The target was ubiquitin from Sulfolobaceae: MVKVILRGPLSNTFGQSIFLINDDNLISVLKNFDKFGLIIDQGKVKPGYIVLVNGKDSRLLDTVTLGDSDVVEIIPINHGG

The starting binder was an antibody Fv: VH: QVQLQQSGPRLVRPSQTLSLTCAISGDSVSSTGYAWSWIRQSPSRGLEWLGRTYYYLQWFNEYAVSVKSRITVNPDTSRNQFTLQLNSVTPEDTALYYCARGGLFYPSIDFDYWGQGTLVTVSS VL: QSALTQPASVSGSPGQSITISCTGTSSEIASLYDVTWYQQHPDKAPKVLLYYVDKRASGVSSRFSGSKSGNTASLTISGLQAEDQADYHCSSDDGNDLFVFGGGTKLTVL

Predicted structure:
């Protein structure tokens, strides 16, 4: 299970702060709880979000296989595009 | 060495606002990687995390479900402190209140430095 | 009612080992995914002993160890000493709140 932590106001949007997801691919993990496409669009993280994998910006990482010890954090950022 | 020093009134009347201040030395309230929490302890409910503030590119707040309608935690960068405001208090809010620092991002240690505690009584 | 259940009290004699349990719900969340244990002596703030189930905080004796199995995390104190007499708290999350605490366990030595 991958632990997903929603930071700041995202917990209100999704109804809870933490999700446990049984998947090993970052985008698939995010799509699992993002039922209405608020964060993921066409396999990509939308602008206005930072996604951390074990404390590191996901954009700085190579392809990652996720598992039981991994933590994903999602931070909404208030920026115009 | 990080040190947290609390201040604020120890007696509050029901329906009023409980306000406490936590002054920080040895670190900055805007330090990236740390969050600044309020935690209370009572005989009937034990330890309860109430909420926190932290800076990561912008300021964020996160609050416990049980108090989120009544709580505000604010940073004050100019005085290097953060505050608790808990509105509409009842005798059930009588507790020993702590401020605490914790690591923000995984991997981190929750609540590694604590203030001295302030016993707040809510009574007529 | 805490989302994390601890026994109210545990006792042991000097030199013995004791275990304090922390049990969460299994049905909806990883309430024991990241477990932290605190020691609290009378009139003092809690102090971190273990984090992430089994990792000791700086300066904590190797007599303190942690483990997890299913929905139960355990703190084991080996070679019990008089100064171990304190309250012990576990914490984790419950899906709604980032930090929830167990009800606490009072350890009495002898």
């Amino acid at each position: 299970m991958v632990k997903v932590i929603l930071r700041g106001p995202l917990s209100n949007t999704f109804g809870q702060s933490i999700f446990l997801i049984n998947d090993d691919n970052l985008i698939s993990v995010l799509k699992n709880f993002d039922k209405f496409g608020l964060i993921i669009d066409q396999g990509k993280v939308k602008p206005g979000y930072i996604v951390l994998v074990n404390g590191k910006d996901s954009r700085l990482l190579d392809t990652v296989t996720l598992g039981d010890s991994d933590v994903v954090e999602i931070i909404p950022i208030n920026h115009g595009g | 060495q990080v040190q947290l020093q609390q201040s604020g009134p120890r007696l509050v009347r029901p329906s009023q606002t409980l306000s406490l201040t936590c002054a920080i030395s040895g670190d900055s309230v805007s330090s990236t990687g740390y969050a600044w929490s309020w935690i209370r302890q009572s005989p009937s409910r034990g330890l309860e995390w109430l909420g926190r503030t932290y800076y990561y590119l912008q300021w964020f707040n996160e609050y416990a479900v049980s108090v989120k309608s009544r709580i505000t935690v604010n940073p004050d960068t100019s005085r290097n402190q953060f505050t608790l405001q808990l509105n509409s208090v009842t005798p059930e809010d009588t507790a020993l209140y702590y401020c605490a620092r914790g690591g923000l991002f995984y991997p981190s240690i929750d609540f590694d430095y604590w203030g001295q505690g302030t016993l707040v009584t809510v009574s007529s | 009612q805490s989302a994390l259940t601890q026994p109210a009290s545990v006792s042991g004699s000097p030199g013995q080992s004791i275990t304090i349990s922390c049990t969460g719900t299994s049905s909806e969340i990883a309430s024991l995914y990241d477990v932290t244990w605190y020691q609290q002596h009378p009139d003092k703030a809690p102090k971190v002993l273990l984090y992430y189930v089994d990792k000791r905080a700086s300066g904590v004796s190797s007599r303190f160890s942690g483990s997890k199995s299913g929905n139960t995390a355990s703190l084991t104190i080996s070679g019990l000493q008089a100064e171990d007499q304190a309250d012990y708290h576990c914490s984790s999350d419950d899906g709604n709140d980032l930090f929830v605490f167990g009800g606490g366990t009072k350890l009495t030595v002898l």

The site covered the target's strands and neighbouring loops. The heavy chain lay against R7, L52, V71 and the segment from I75 to N78, while the light chain met K3, S17, I18, L20 and the region around S69. Binder residues are labelled heavy or light, unlabelled residues belong to the target, and numbering is sequential along each chain. All structures and effects on binding were inferred by computation, not measured. Each design was made from, and compared with, the best one so far, termed the template.

The first design carried heavy Q58→S, and its predicted affinity worsened. In CDR-H2, heavy Q58 had hydrogen-bonded to the backbone of N78. Serine may be too short to reach it, although the mutant could not be placed reliably on the target. The starting design remained the template.

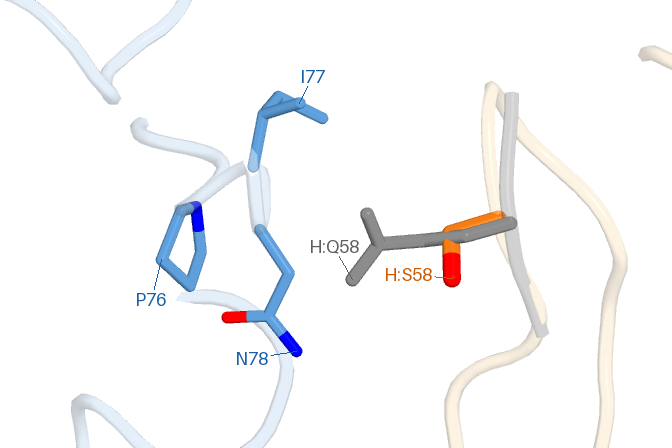
Heavy Q58→S overlaid on the template's pose near P76, I77 and N78, with the old side chain gray, the new one orange and target residues blue. In every panel, a dashed line is a polar contact in that particular model; only those that persist from model to model count as bonds in the text.

Predicted binding improved with light Y33→D. The CDR-L1 tyrosine had rested against K3, L20, D68 and S69 and hydrogen-bonded to the backbones of M1, D68 and D70. Aspartate touched only S69, forming a hydrogen bond there, while heavy Y56 gained contact with I50. These contacts did not readily explain the gain, though the bulky ring may have hindered seating elsewhere. This design became the template.

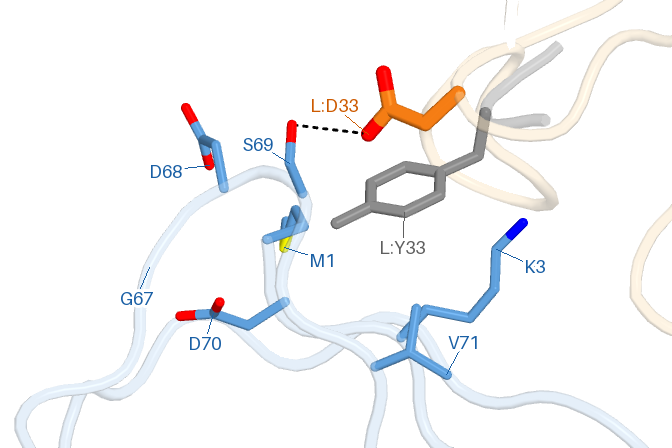
Light Y33→D with target M1, K3 and the stretch from G67 to V71.

The light D97→M variant was modelled as a far worse binder than the template. The CDR-L3 aspartate had only grazed I18, and the mutant's binding position was uncertain. So marginal a contact did not account for the loss; a role in shaping the loop was one possibility. The mutation was dropped.

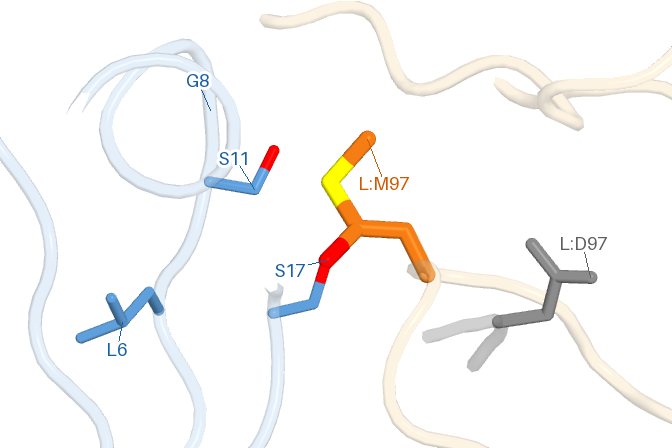
Light D97→M with target L6, G8, S11 and S17.

In the model, heavy L57→G appeared to leave the antibody much worse at binding. The CDR-H2 leucine had lain against I77, whereas the glycine variant gave no dependable bound structure. Removing the side chain probably cost this hydrophobic contact and may have loosened the loop. Leucine was retained.

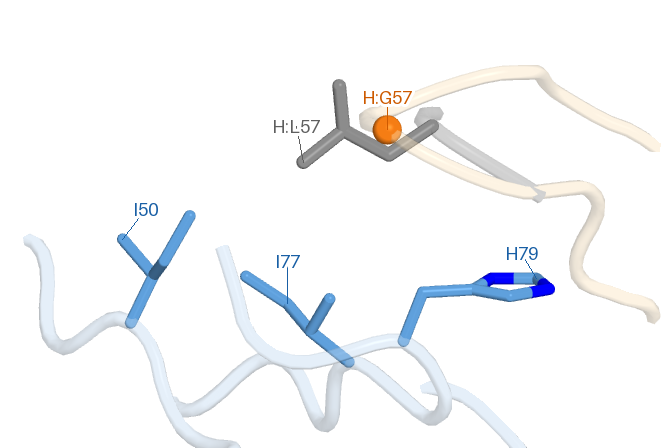
Heavy L57→G with target I50, I77 and H79.

Next came light D93→I, for which computed affinity fell sharply. The CDR-L3 aspartate had formed a salt bridge with K3 and touched I18. The mutant's contacts could not be assigned with confidence, but isoleucine cannot pair with a lysine's positive charge, a likely source of the loss. The template was unchanged.

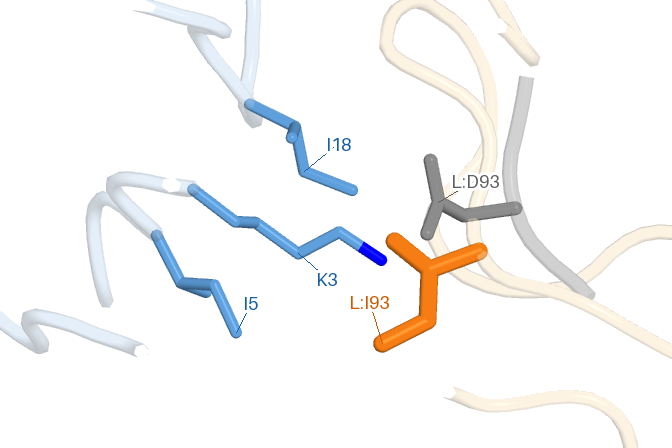
Light D93→I overlaid on the template's pose beside K3, I5 and I18.

Predicted binding with heavy Q58→S, now on the template carrying light D33, worsened greatly. Here glutamine had both leaned on I77 and bonded to the N78 backbone, and the serine variant again lacked a reliable placement. Losses in both backgrounds suggested that the longer amide side chain mattered, and it was kept.

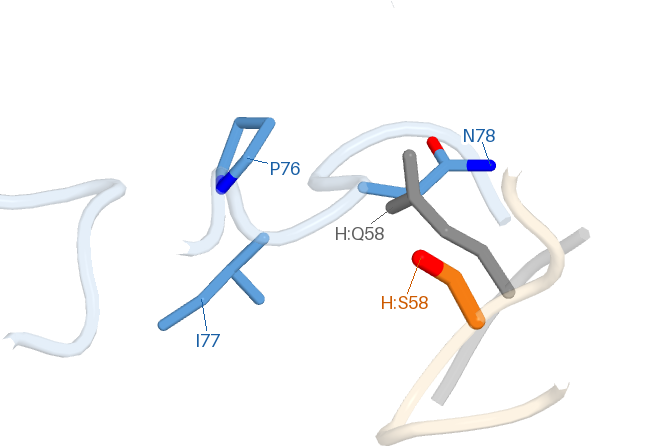
Heavy Q58→S with target P76, I77 and N78.

The heavy L104→A variant was predicted to be a far better binder than the template. At this CDR-H3 position, both residues hydrogen-bonded to R7 through their own backbone, a bond that needs no large side chain. Heavy E62 gained packing against R7, while heavy F60 lost contact with P9. The smaller alanine may have given R7 room to settle against the heavy chain. The mutation was carried forward.

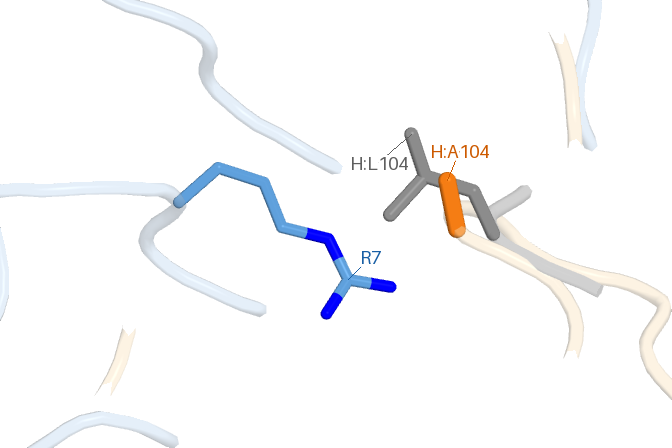
Heavy L104→A beside target R7.

In the model, light D93→W appeared to weaken binding. Tryptophan covered K3, I5 and I18 but gave up the salt bridge to K3. Among other shifts, that lysine exchanged light D34 for light D33 as a charged partner. Broader nonpolar contact apparently did not replace the original charge pair, and the design was set aside.

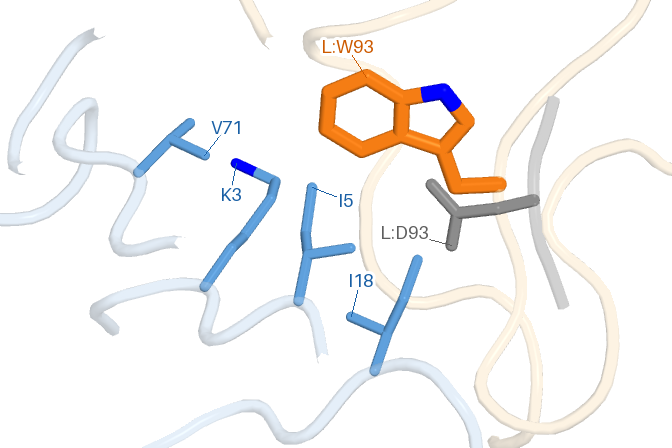
Light D93→W with target K3, I5, I18 and V71.

The following design carried heavy Y106→G, and expected affinity dropped steeply. The CDR-H3 tyrosine had packed against N54 and V71. Glycine preserved the backbone hydrogen bond to E73 but neither packing contact. Heavy P107 came into contact with N54, seemingly a poor substitute for the aromatic ring. Tyrosine stayed in the template.

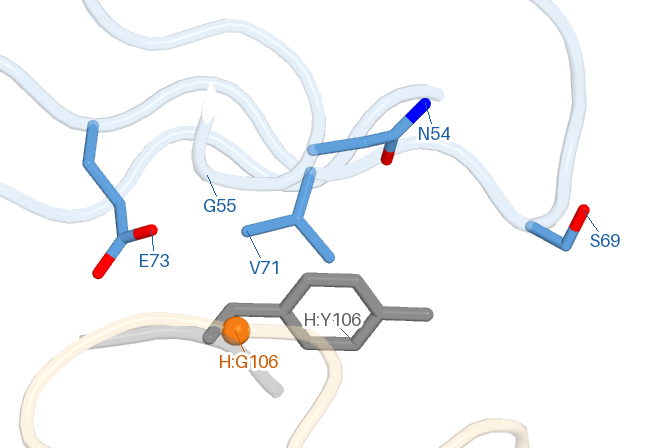
Heavy Y106→G with target N54, G55, S69, V71 and E73.

Computed binding held roughly steady with heavy N61→Y. Both side chains merely brushed G8, consistent with a peripheral CDR-H2 position where a ring had little to engage. Heavy E62 lost its packing against R7, and heavy K68 its hydrogen bond to N12, without evident cost. The mutation was not adopted.

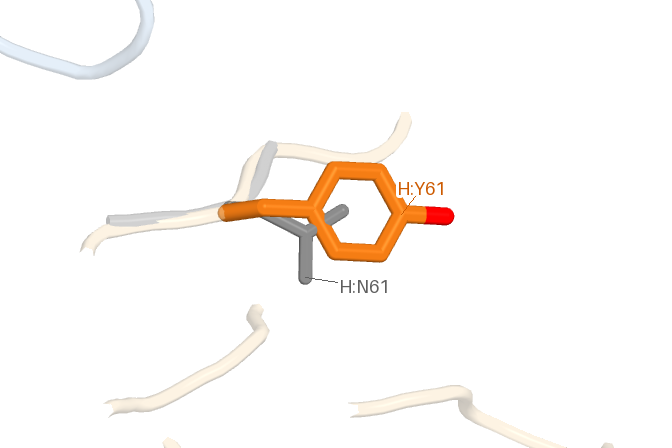
Heavy N61→Y, with no target residue near enough to be drawn.

The heavy F105→K variant was modelled as a worse binder than the template. Phenylalanine had reached from CDR-H3 to R7, L52, E73 and I75, whereas lysine made only a hydrogen bond to the G55 backbone. Contacts of heavy E62 and heavy A104 with R7, and of heavy Y56 with I50, also disappeared. A flexible, positive side chain probably suited neither the hydrophobic patch nor the adjacent arginine. Phenylalanine was retained.

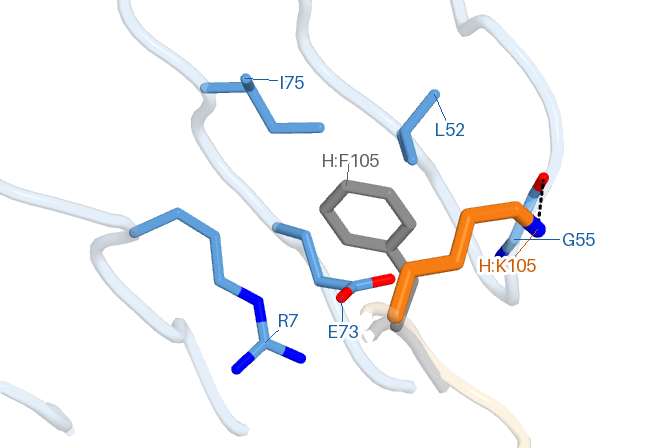
Heavy F105→K with target R7, L52, G55, E73 and I75.

In the model, light A30→L appeared to leave binding no better or worse. This CDR-L1 alanine had no consistent target contact in the template, and leucine only skimmed L20, presumably burying too little surface to help. Elsewhere, heavy F60 regained P9, while heavy Q58 lost I77 and heavy K68 lost N12. The template stood.

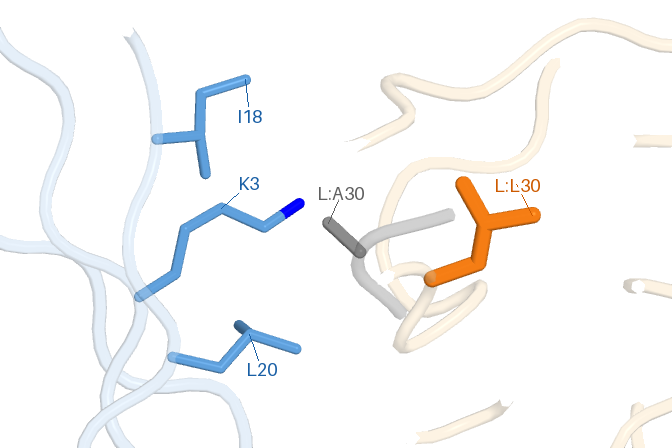
Light A30→L with target K3, I18 and L20.

Light D93→F was then evaluated, and predicted affinity declined. The ring lay against K3 and I18 but could not form the aspartate's salt bridge. Together with the isoleucine and tryptophan results, this pointed to a preference for negative charge opposite K3. Aspartate was kept.

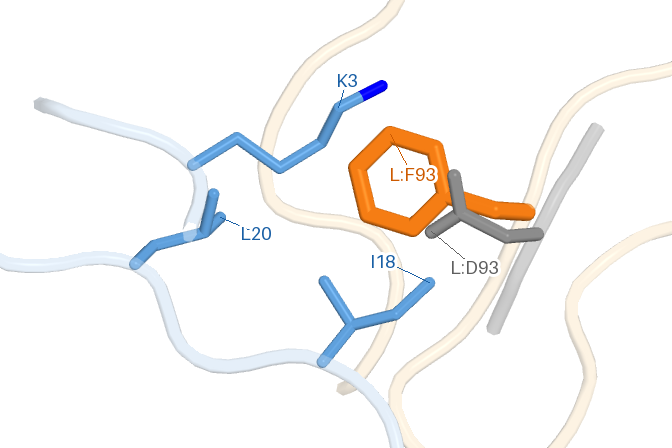
Light D93→F with target K3, I18 and L20.

Modelled binding worsened with heavy Y106→I. Isoleucine kept the V71 contact and the backbone bond to E73, and added packing against I5 and E73 and a backbone-to-backbone hydrogen bond with G55. Like glycine, however, it lost N54. Its hydrophobic bulk may have replaced only part of what the ring supplied, and the mutation was discarded.

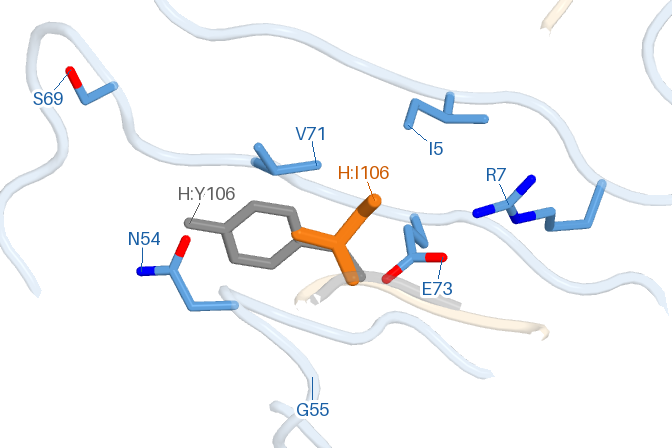
Heavy Y106→I with nearby target residues including I5, N54, G55, V71 and E73.

The light G95→L variant was predicted to be a better binder than the template. The CDR-L3 backbone remained hydrogen-bonded to the backbones of S17 and I18, and the new side chain settled against I18. Light A30 also reached I18 and heavy F60 regained P9, although light D34 lost its salt bridge with K3 and heavy K68 its bond to N12. Fuller burial of the hydrophobic I18 plausibly outweighed those losses. This design became the template.

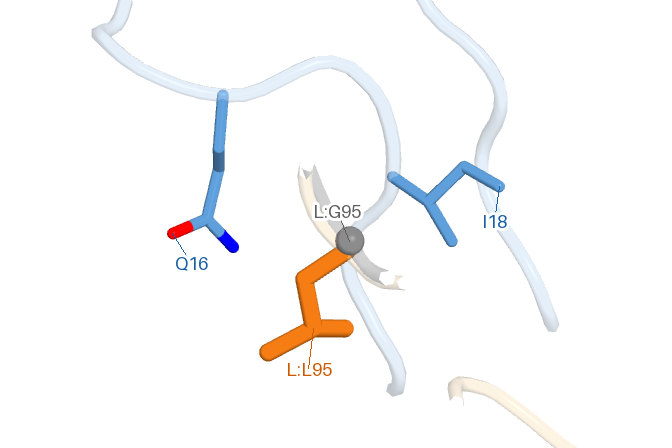
Light G95→L beside target Q16 and I18.

In the model, heavy L57→F appeared to leave binding about the same. Phenylalanine maintained the leucine's contact with I77 and extended to I50. Set against the glycine result, this suggested that the position needed hydrophobic bulk and that leucine already supplied enough. The mutation was not carried forward.

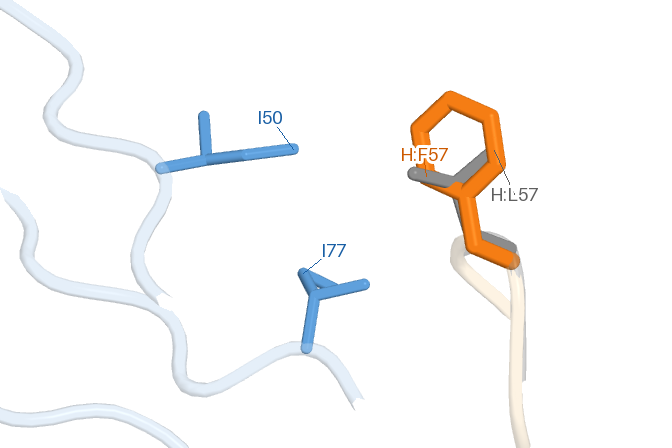
Heavy L57→F beside target I50 and I77.

The best design overall combined light Y33→D + heavy L104→A + light G95→L and was predicted to bind far better than the start, with a confidently modelled interface.

Its sequence was: VH: QVQLQQSGPRLVRPSQTLSLTCAISGDSVSSTGYAWSWIRQSPSRGLEWLGRTYYYLQWFNEYAVSVKSRITVNPDTSRNQFTLQLNSVTPEDTALYYCARGGAFYPSIDFDYWGQGTLVTVSS VL: QSALTQPASVSGSPGQSITISCTGTSSEIASLDDVTWYQQHPDKAPKVLLYYVDKRASGVSSRFSGSKSGNTASLTISGLQAEDQADYHCSSDDLNDLFVFGGGTKLTVL

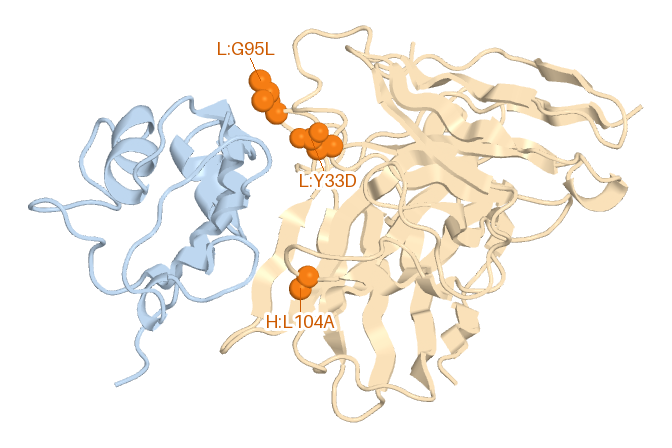
The whole final complex, with the target pale blue, the binder pale orange and the side chains that differ from the start as orange spheres.

Overall, the predictions favored hydrophobic heavy-chain coverage of I50, L52, I75 and I77, supplied by heavy Y56, heavy F60, heavy F105 and either leucine or phenylalanine at heavy position 57. They also favored heavy Y106 against N54 and V71, and heavy Q58 reaching the N78 backbone. Beside R7, which formed a salt bridge with heavy E62 in the final design, the small heavy A104 was preferred to leucine. On the light chain, they favored the acidic light D93 opposite K3, light L95 covering I18 with its backbone pairing intact, and aspartate over tyrosine at light position 33, although that residue made no steady contact in the final interface.

The predictions argued against hydrophobic replacements for light D93, methionine in place of light D97, lysine in place of heavy F105, and trimming heavy L57, heavy Q58 or heavy Y106. Extra bulk at the peripheral heavy N61 and light A30 brought no predicted benefit.